A nanobody against a Nocardia WXG100 protein

The starting design is a nanobody whose CDR loops rest on a helical face of a WXG100 family type VII secretion target from Nocardia. Every structure and binding effect described here is computed, and none has been measured.

Target sequence: MPTPIEVLNWDVSGLQAVADNATRIAEAIITASNTMHGTIYSLGWKGDARSAAEGRADREQAQMRAIATAYDDLSTACAGAARDMAHAISEIRTILQHYVALPVTVGDDWSISGARGHGA

Starting nanobody: QVQLQESGGGLVQAGGSLRLSCAASGTDISTRSMGWYRQAPGKEREFVATIRWSGSTKYADSVKGRFTISRDNAKNTVYLQMNSLKPEDTAVYYCAVVRFGLRTDPSDVYYWGQGTQVTVSS

Folding the sequences together gives this model.
């Protein structure tokens, strides 16, 4: 179980970076897939060779789009996790800041005990 | 189920402004890339604008500087502010949930809205 100070130091930027990188990978895969697919279709194949080449191009595009979709799904999941963590951290920070104004101490096990400091 | 409901379309004089809204349900737009596309009669749907969940945007060259995409995550709503409208902007405008970040190809859309008509008279 994390301590209050550990929770306040959680940094969602790692999840945000993973989400952003996953989206960029998906974008790159789709760009490459579209270029490769268009190139194959433009090569002027004839007859049975044309049918075979176009079928392979379509299957490879479908595979690349499935991979890109997985990265896009990872991005969505990581963005959602980052948002939820940031919200939770903000709520906890607000609660803990309330106790900073009181003569109490918040322990590493989340317990609250009195008489924080004698200077007040 | 995901539903996208556009509103705010209509008839406007050239040089005028409109603001389109897209209310989403069944999906959380705060984790999604969202976009606007348009389709004039006899033409294919074309990209207008996208906004990534992180706030990054991209615009078609034909609307850059005149249109602004934005969103309100608390209302689960996406907007398209259209200024300095031209007759060439006449089309049905579609809200979309877009896959793969700031992609512009209509084949990269997860979900389409119902569309709203925008007509710009000269």
């Amino acid at each position: 179980m994390p301590t209050p100070i550990e929770v306040l130091n959680w940094d969602v930027s790692g999840l945000q970076a993973v989400a952003d990188n996953a989206t960029r990978i998906a974008e790159a895969i789709i760009t490459a897939s579209n270029t490769m697919h268009g190139t194959i279709y433009s090569l002027g194949w004839k007859g049975d060779a044309r049918s075979a080449a176009e079928g392979r191009a379509d299957r490879e595009q479908a595979q690349m789009r499935a991979i890109a979709t997985a990265y896009d799904d990872l991005s969505t999941a990581c963005a959602g996790a980052a948002r939820d963590m940031a919200h939770a951290i903000s709520e906890i920070r607000t609660i803990l800041q309330h106790y900073v104004a009181l003569p109490v101490t918040v322990g590493d096990d989340w317990s609250i005990s009195g008489a924080r400091g004698h200077g007040a | 189920q995901v539903q996208l409901q556009e509103s705010g379309g209509g008839l406007v004089q050239a040089g005028g402004s409109l603001r389109l809204s897209c209310a989403a349900s069944g999906t959380d737009i705060s984790t999604r890339s969202m976009g606007w596309y348009r389709q004039a009669p006899g033409k294919e749907r074309e990209f207008v604008a996208t906004i990534r969940w992180s706030g990054s945007t991209k615009y078609a060259d034909s609307v850059k500087g005149r249109f602004t995409i934005s969103r309100d995550n608390a209302k689960n709503t996406v907007y398209l502010q259209m200024n300095s409208l031209k007759p060439e902007d006449t089309a049905v405008y579609y809200c979309a949930v877009v896959r793969f970040g700031l992609r512009t190809d209509p084949s990269d859309v997860y979900y389409w809205g119902q569309g709203t008509q925008v007509t710009v008279s000269s």

Numbering runs sequentially along each chain, not by an antibody scheme. In CDR1, D28 and S30 engage target R83, and T31 rests on target T76 and A79. In CDR2, R52 forms salt bridges with target D20 and E27, while W53 covers target Q16, A19 and A79. In CDR3, F100 lies across target A26, I30, A68, T69 and D72, the L102 backbone hydrogen-bonds to target E27, and D108 pairs with target R65.

All mutations are in the nanobody. Each trial is compared with the parent sequence, the best design up to that point.

Trial 1, R99Y/F100K/G101N/R103T, gives a predicted loss. The variant cannot be placed reliably, so its new contacts are unknown. Putting charged lysine where F100 covered a largely nonpolar patch is a plausible cause, though all four changes could contribute.

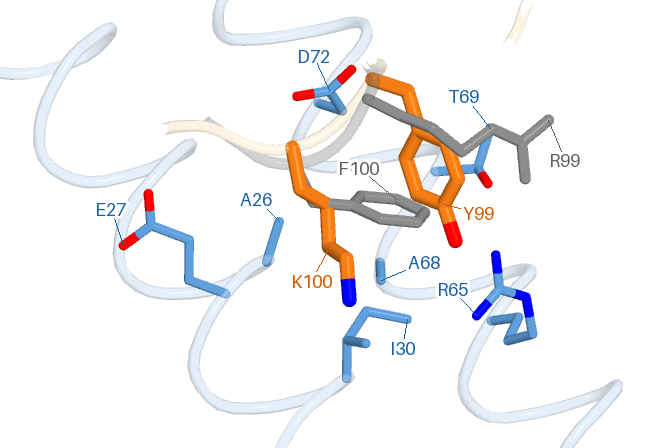
F100K and R99Y overlaid on the parent pose near target I30, R65 and D72, with old side chains gray, new ones orange and target residues blue. Each close-up shows one of several predicted models, with close polar atoms joined by dashes; only those that persist from model to model count as bonds in the text.

In trial 2, F100L/L102F/R103S/Y110R scores below the parent sequence in predicted binding. Its position on the target is uncertain. Leucine offers less surface than the F100 ring, and serine probably cannot reach target I30 as R103 did, but neither change is tested alone.

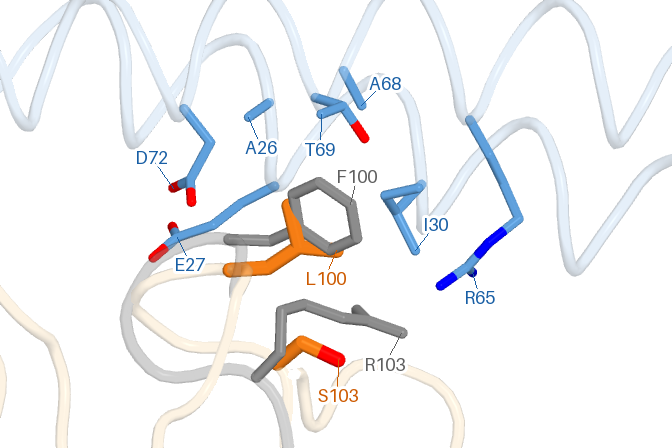
F100L and R103S overlaid on the parent pose near target A26, I30 and D72.

Trial 3, R103V/Y110L, makes a poorer predicted binder. In the parent, R103 packs against target I30 and hydrogen-bonds to target T31, while Y110 only grazes the surface. Valine cannot make that side-chain bond, but with no dependable model, the two mutations cannot be separated.

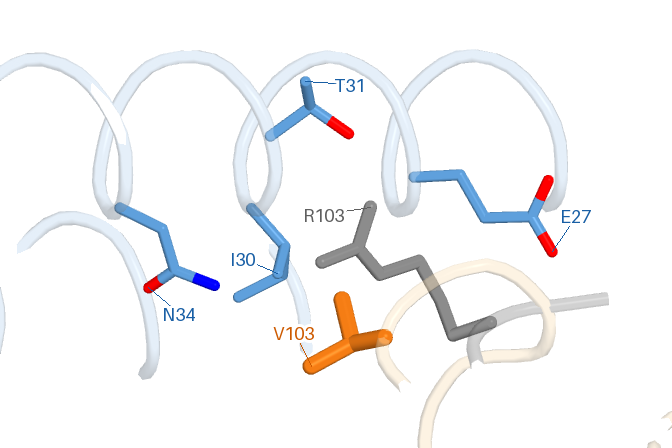
R103V beside target E27, I30 and T31.

R52S, in trial 4, is predicted to be advantageous and is carried forward. The CDR2 arginine had salt bridges to target D20 and E27, yet also sat near the positive target R24. Serine makes no lasting contact. Relief of that repulsion may help, although the contacts alone do not explain why giving up salt bridges pays.

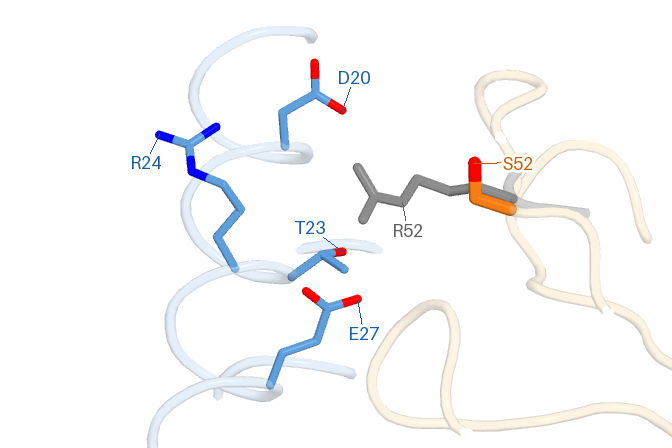
R52S with target D20, T23, R24 and E27.

Trial 5, T31K/R99Y/F100N/R103F, brings a large predicted loss. No convincing binding mode emerges. The mutations remove the F100 ring, put a long charged chain against target T76 and A79, and drop side-chain hydrogen bonds from R99 and R103 to target T69 and T31. Any of these could matter.

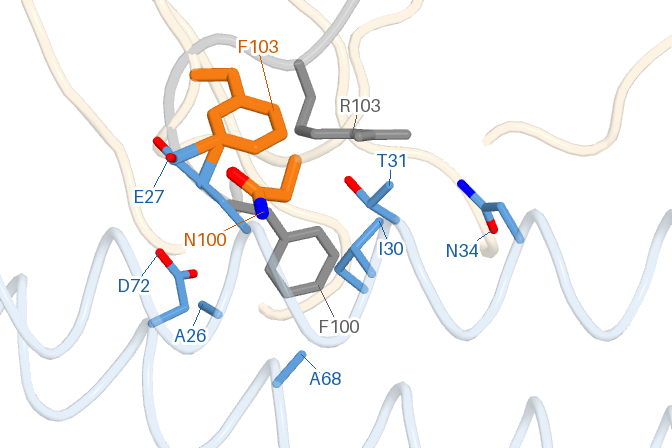
F100N and R103F near target I30, T31, A68 and D72.

In trial 6, S107D is predicted to be tolerated, with essentially no change. Serine and aspartate alike only brush target R65, so the added negative charge finds no salt bridge at this edge of CDR3. The parent sequence stays.

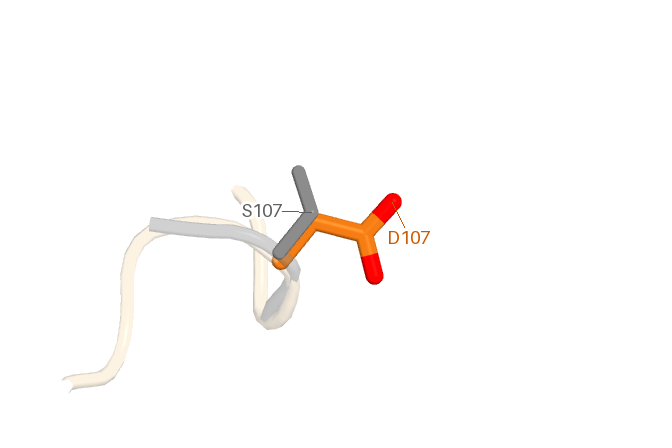
S107D, with no target residue close enough to be drawn.

Trial 7, T31I/S52R/R103V/D105G, yields a predicted gain, and all four mutations enter the parent sequence. I31 keeps threonine's packing on target T76 and A79 and extends it to G80 and R83, as suits a larger nonpolar side chain. R52 recovers its salt bridges, and V103 packs against target E27 and I30, giving up the hydrogen bond to target T31. Position 105 makes no stable contact either way.

Nearby, W53 gains hydrogen bonds to target T23 and S75, and S54 gains one to target D20, while S30 loses its bond to target R83. No single mutation can take the credit. Removing R52 helped earlier and R103V was part of a losing pair, so their value may depend on the surrounding sequence.

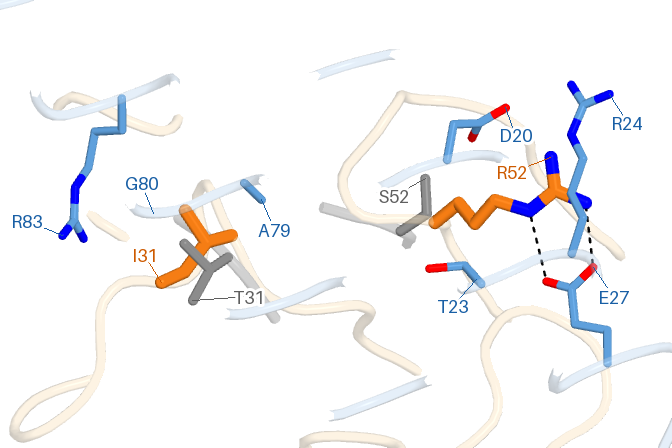
T31I and S52R with target D20, R24, E27, A79 and R83.

The predicted effect of I31W/L102Y in trial 8 is strongly negative. The variant has no trustworthy placement. I31 fitted against target A79 and G80, and L102 against target E27, so larger aromatic rings may crowd either spot.

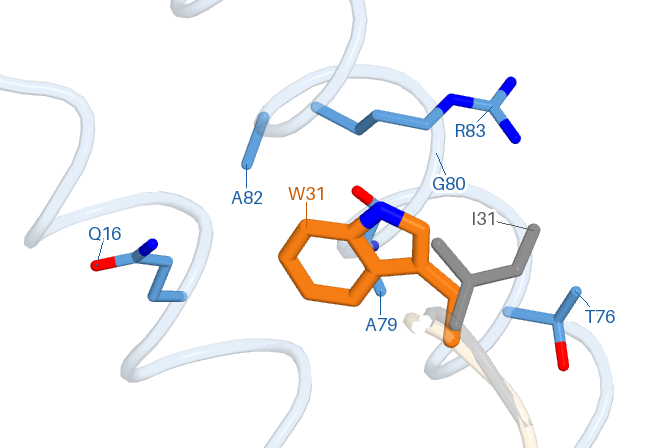
I31W overlaid on the parent pose near target T76, A79, G80 and R83.

Trial 9, S56G/S107D, produces a better predicted binder, and both mutations are kept. Neither new residue holds a contact with the target. In CDR2, W53 adds packing on target T23 and S54 on target D20, while the R52 salt bridge to D20 and the W53 contact with target Q16 disappear. Glycine may let the loop settle differently. S107D was neutral alone, which points toward S56G, but that test used another parent.

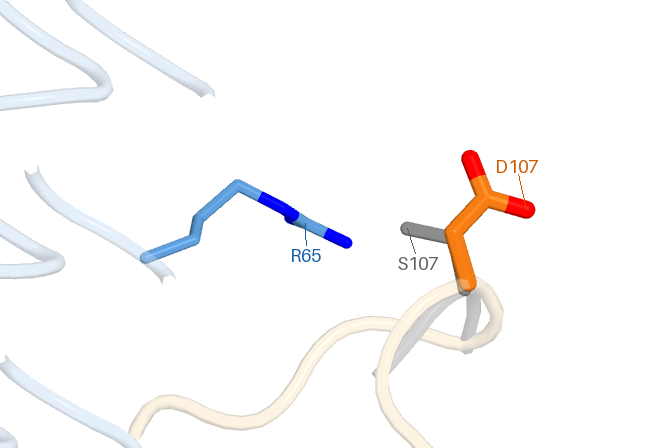
S107D and target R65.

In trial 10, S30R/V103T/D108N/Y110I is predicted to be severely damaging. The model finds no clear pose. Neutral asparagine cannot keep the D108 salt bridge to target R65, and isoleucine lacks the hydroxyl with which Y110 can bond to target D72. R30 also brings positive charge toward target R83, and T103 adds polarity beside target I30. Their separate effects are unknown.

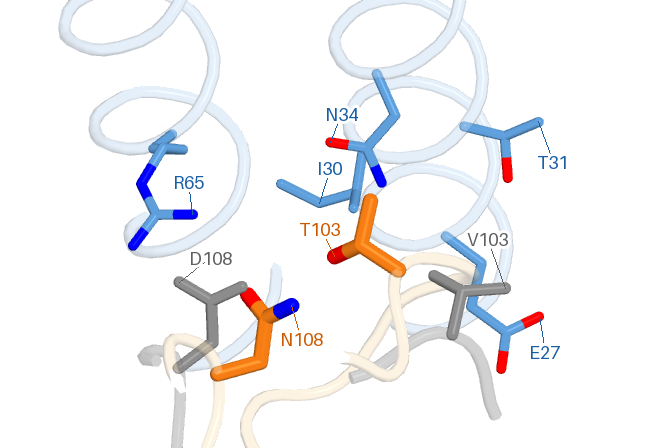
V103T and D108N overlaid on the parent pose near target E27, I30 and R65.

I31Q alone, in trial 11, causes a large predicted loss. Isoleucine packed on target A79 and G80, whereas the glutamine variant cannot be positioned with confidence. Alanine and glycine offer no polar side-chain partner for an amide. Since threonine also sat here, the site seems to prefer a compact, branched residue.

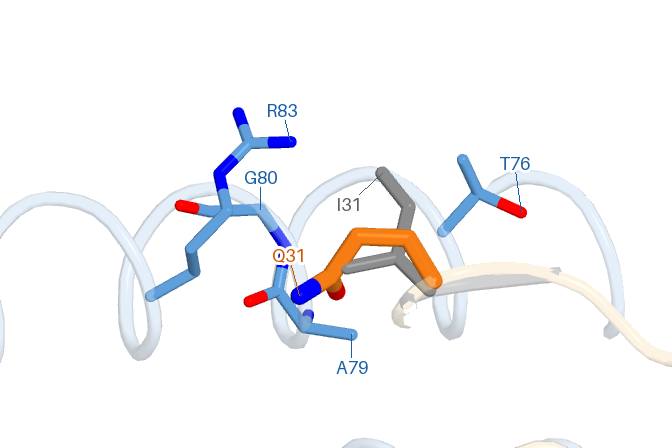
I31Q overlaid on the parent pose near target T76, A79, G80 and R83.

Trial 12, W53R, leaves predicted binding about level and is not adopted. Tryptophan packed on target A19, D20, T23 and A79 and hydrogen-bonded to T23 and S75. Arginine keeps the A79 contact and forms a salt bridge with D20, while S54 stops packing there. The charge pair apparently offsets the lost contacts.

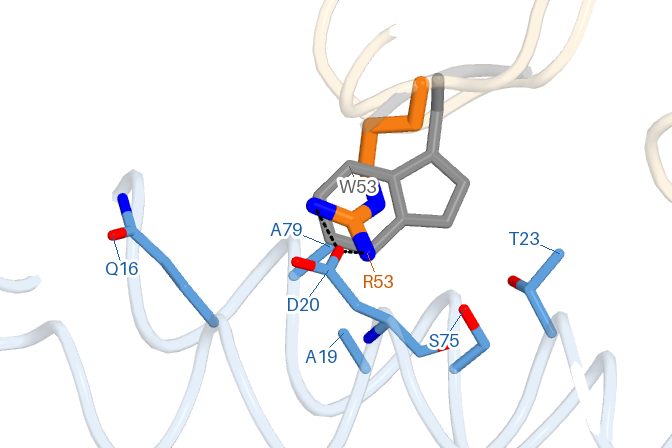
W53R among target A19, D20, T23, S75 and A79.

With L102E/V103E in trial 13, predicted binding scores far below the parent sequence. No reliable complex is obtained. Both original side chains packed on target E27, and V103 also on target I30. Two new carboxylates would probably repel that glutamate and suit the isoleucine poorly.

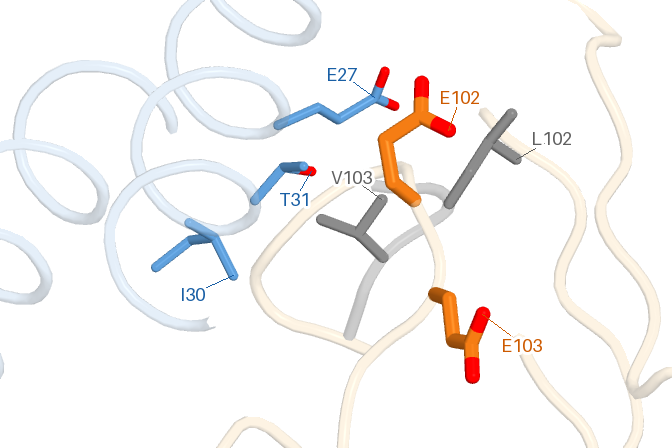
L102E and V103E overlaid on the parent pose near target E27, I30 and T31.

Trial 14, L102N, makes a much poorer predicted binder. Asparagine keeps the backbone hydrogen bond to target E27 but loses leucine's packing against it. Elsewhere, R99 approaches the like-charged target R65, W53 trades target T23 for Q16, and F100 picks up target A26. The backbone bond seems insufficient by itself, and leucine may help hold the loops in register.

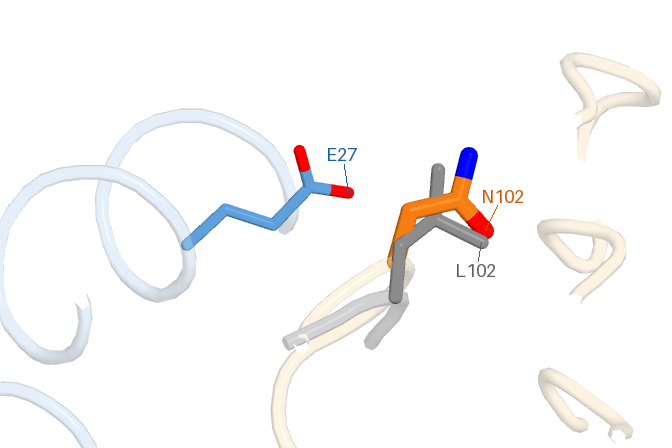
L102N beside target E27.

D28E/R99D, in trial 15, has a strongly negative predicted effect. How this variant would sit is unresolved. Glutamate keeps the charge of D28, but its extra length may disturb the salt bridge with target R83. R99 only skimmed target T69 and D72, yet reversing its charge could create repulsion with D72.

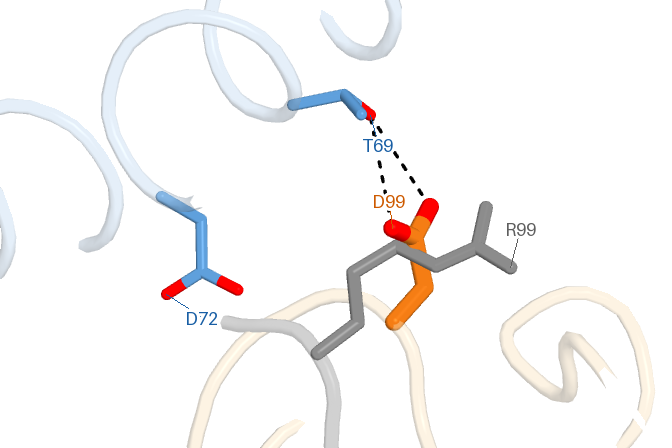
R99D near target T69 and D72.

In trial 16, G101F is predicted to be highly damaging. Glycine made only glancing contact with target T23 and E27, and the variant lacks a credible pose. There may be no room for a ring, or CDR3 may need glycine's backbone freedom. A residue with little contact can still matter greatly.

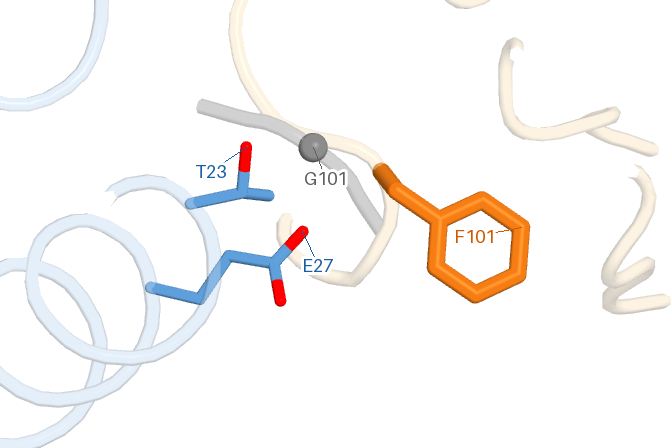
G101F near target T23 and E27.

Trial 17, R99K/F100G, gives a large predicted loss. Its placement remains uncertain. Lysine preserves the charge at a lightly contacting position, whereas glycine removes the whole side chain that covered target I30, A68 and T69. F100G is the likelier cause, though it is not isolated.

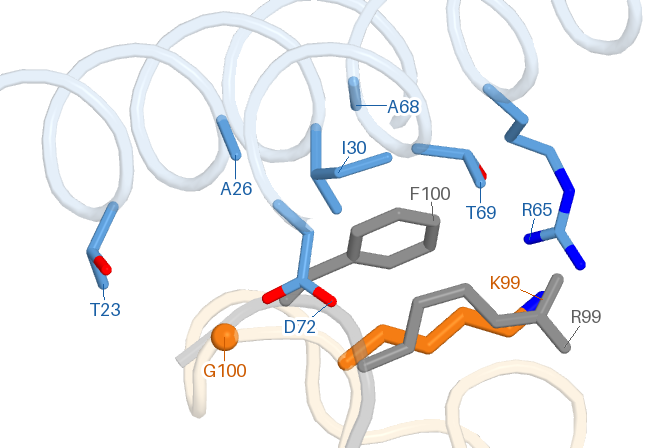
F100G and R99K overlaid on the parent pose near target I30, A68, T69 and D72.

Y110M, in trial 18, is predicted to be neutral, and the parent sequence stands. The tyrosine's hydrogen bond to target D72 goes, methionine makes no persistent contact, and D28 gains packing on target R83. That hydrogen bond therefore appears dispensable.

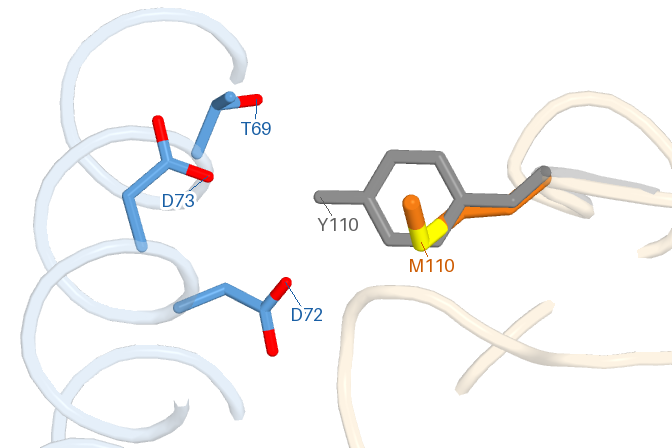
Y110M near target T69, D72 and D73.

The best design overall comes from trial 9 and carries T31I/S56G/R103V/D105G/S107D relative to the start. It is a far better predicted binder than the starting nanobody, and its interface is modelled with confidence.

Final nanobody: QVQLQESGGGLVQAGGSLRLSCAASGTDISIRSMGWYRQAPGKEREFVATIRWSGGTKYADSVKGRFTISRDNAKNTVYLQMNSLKPEDTAVYYCAVVRFGLVTGPDDVYYWGQGTQVTVSS

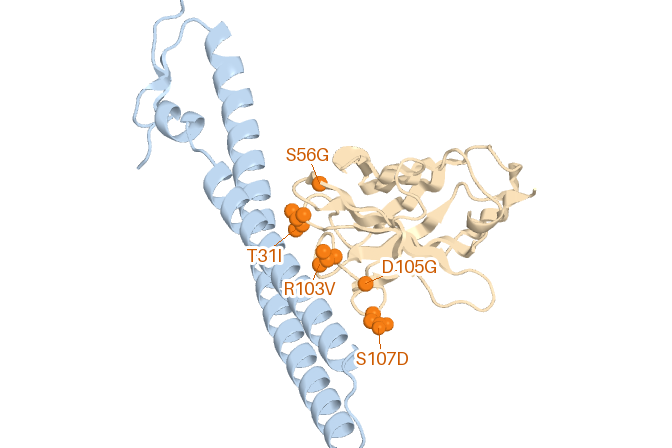
The final complex, with the target pale blue, the nanobody pale orange and side chains that differ from the start as orange spheres.

Against this target, the predictions favor well-fitted nonpolar side chains flanked by charge pairs. Nanobody position 31 suits a compact, branched residue such as isoleucine over target A79 and G80. In CDR3, the favored arrangement is F100 on target I30, A68 and T69, glycine at 101, leucine at 102 against target E27, and V103 against E27 and I30. Support is most direct at 31, 101 and 102, which were each changed alone. D28 and D108 pair with target R83 and R65, although neither was tested separately.

CDR2 allows more choice. Tryptophan and arginine fare about equally at 53, near target D20 and A79, and R52 pairs with target E27 in the best design, though serine did better in the starting one. Positions 107 and 110 also accept some change. The predictions argue against long polar or bulky residues at 31, a ring at 101, polar replacements for L102, acidic side chains facing target E27, and giving up the F100 ring.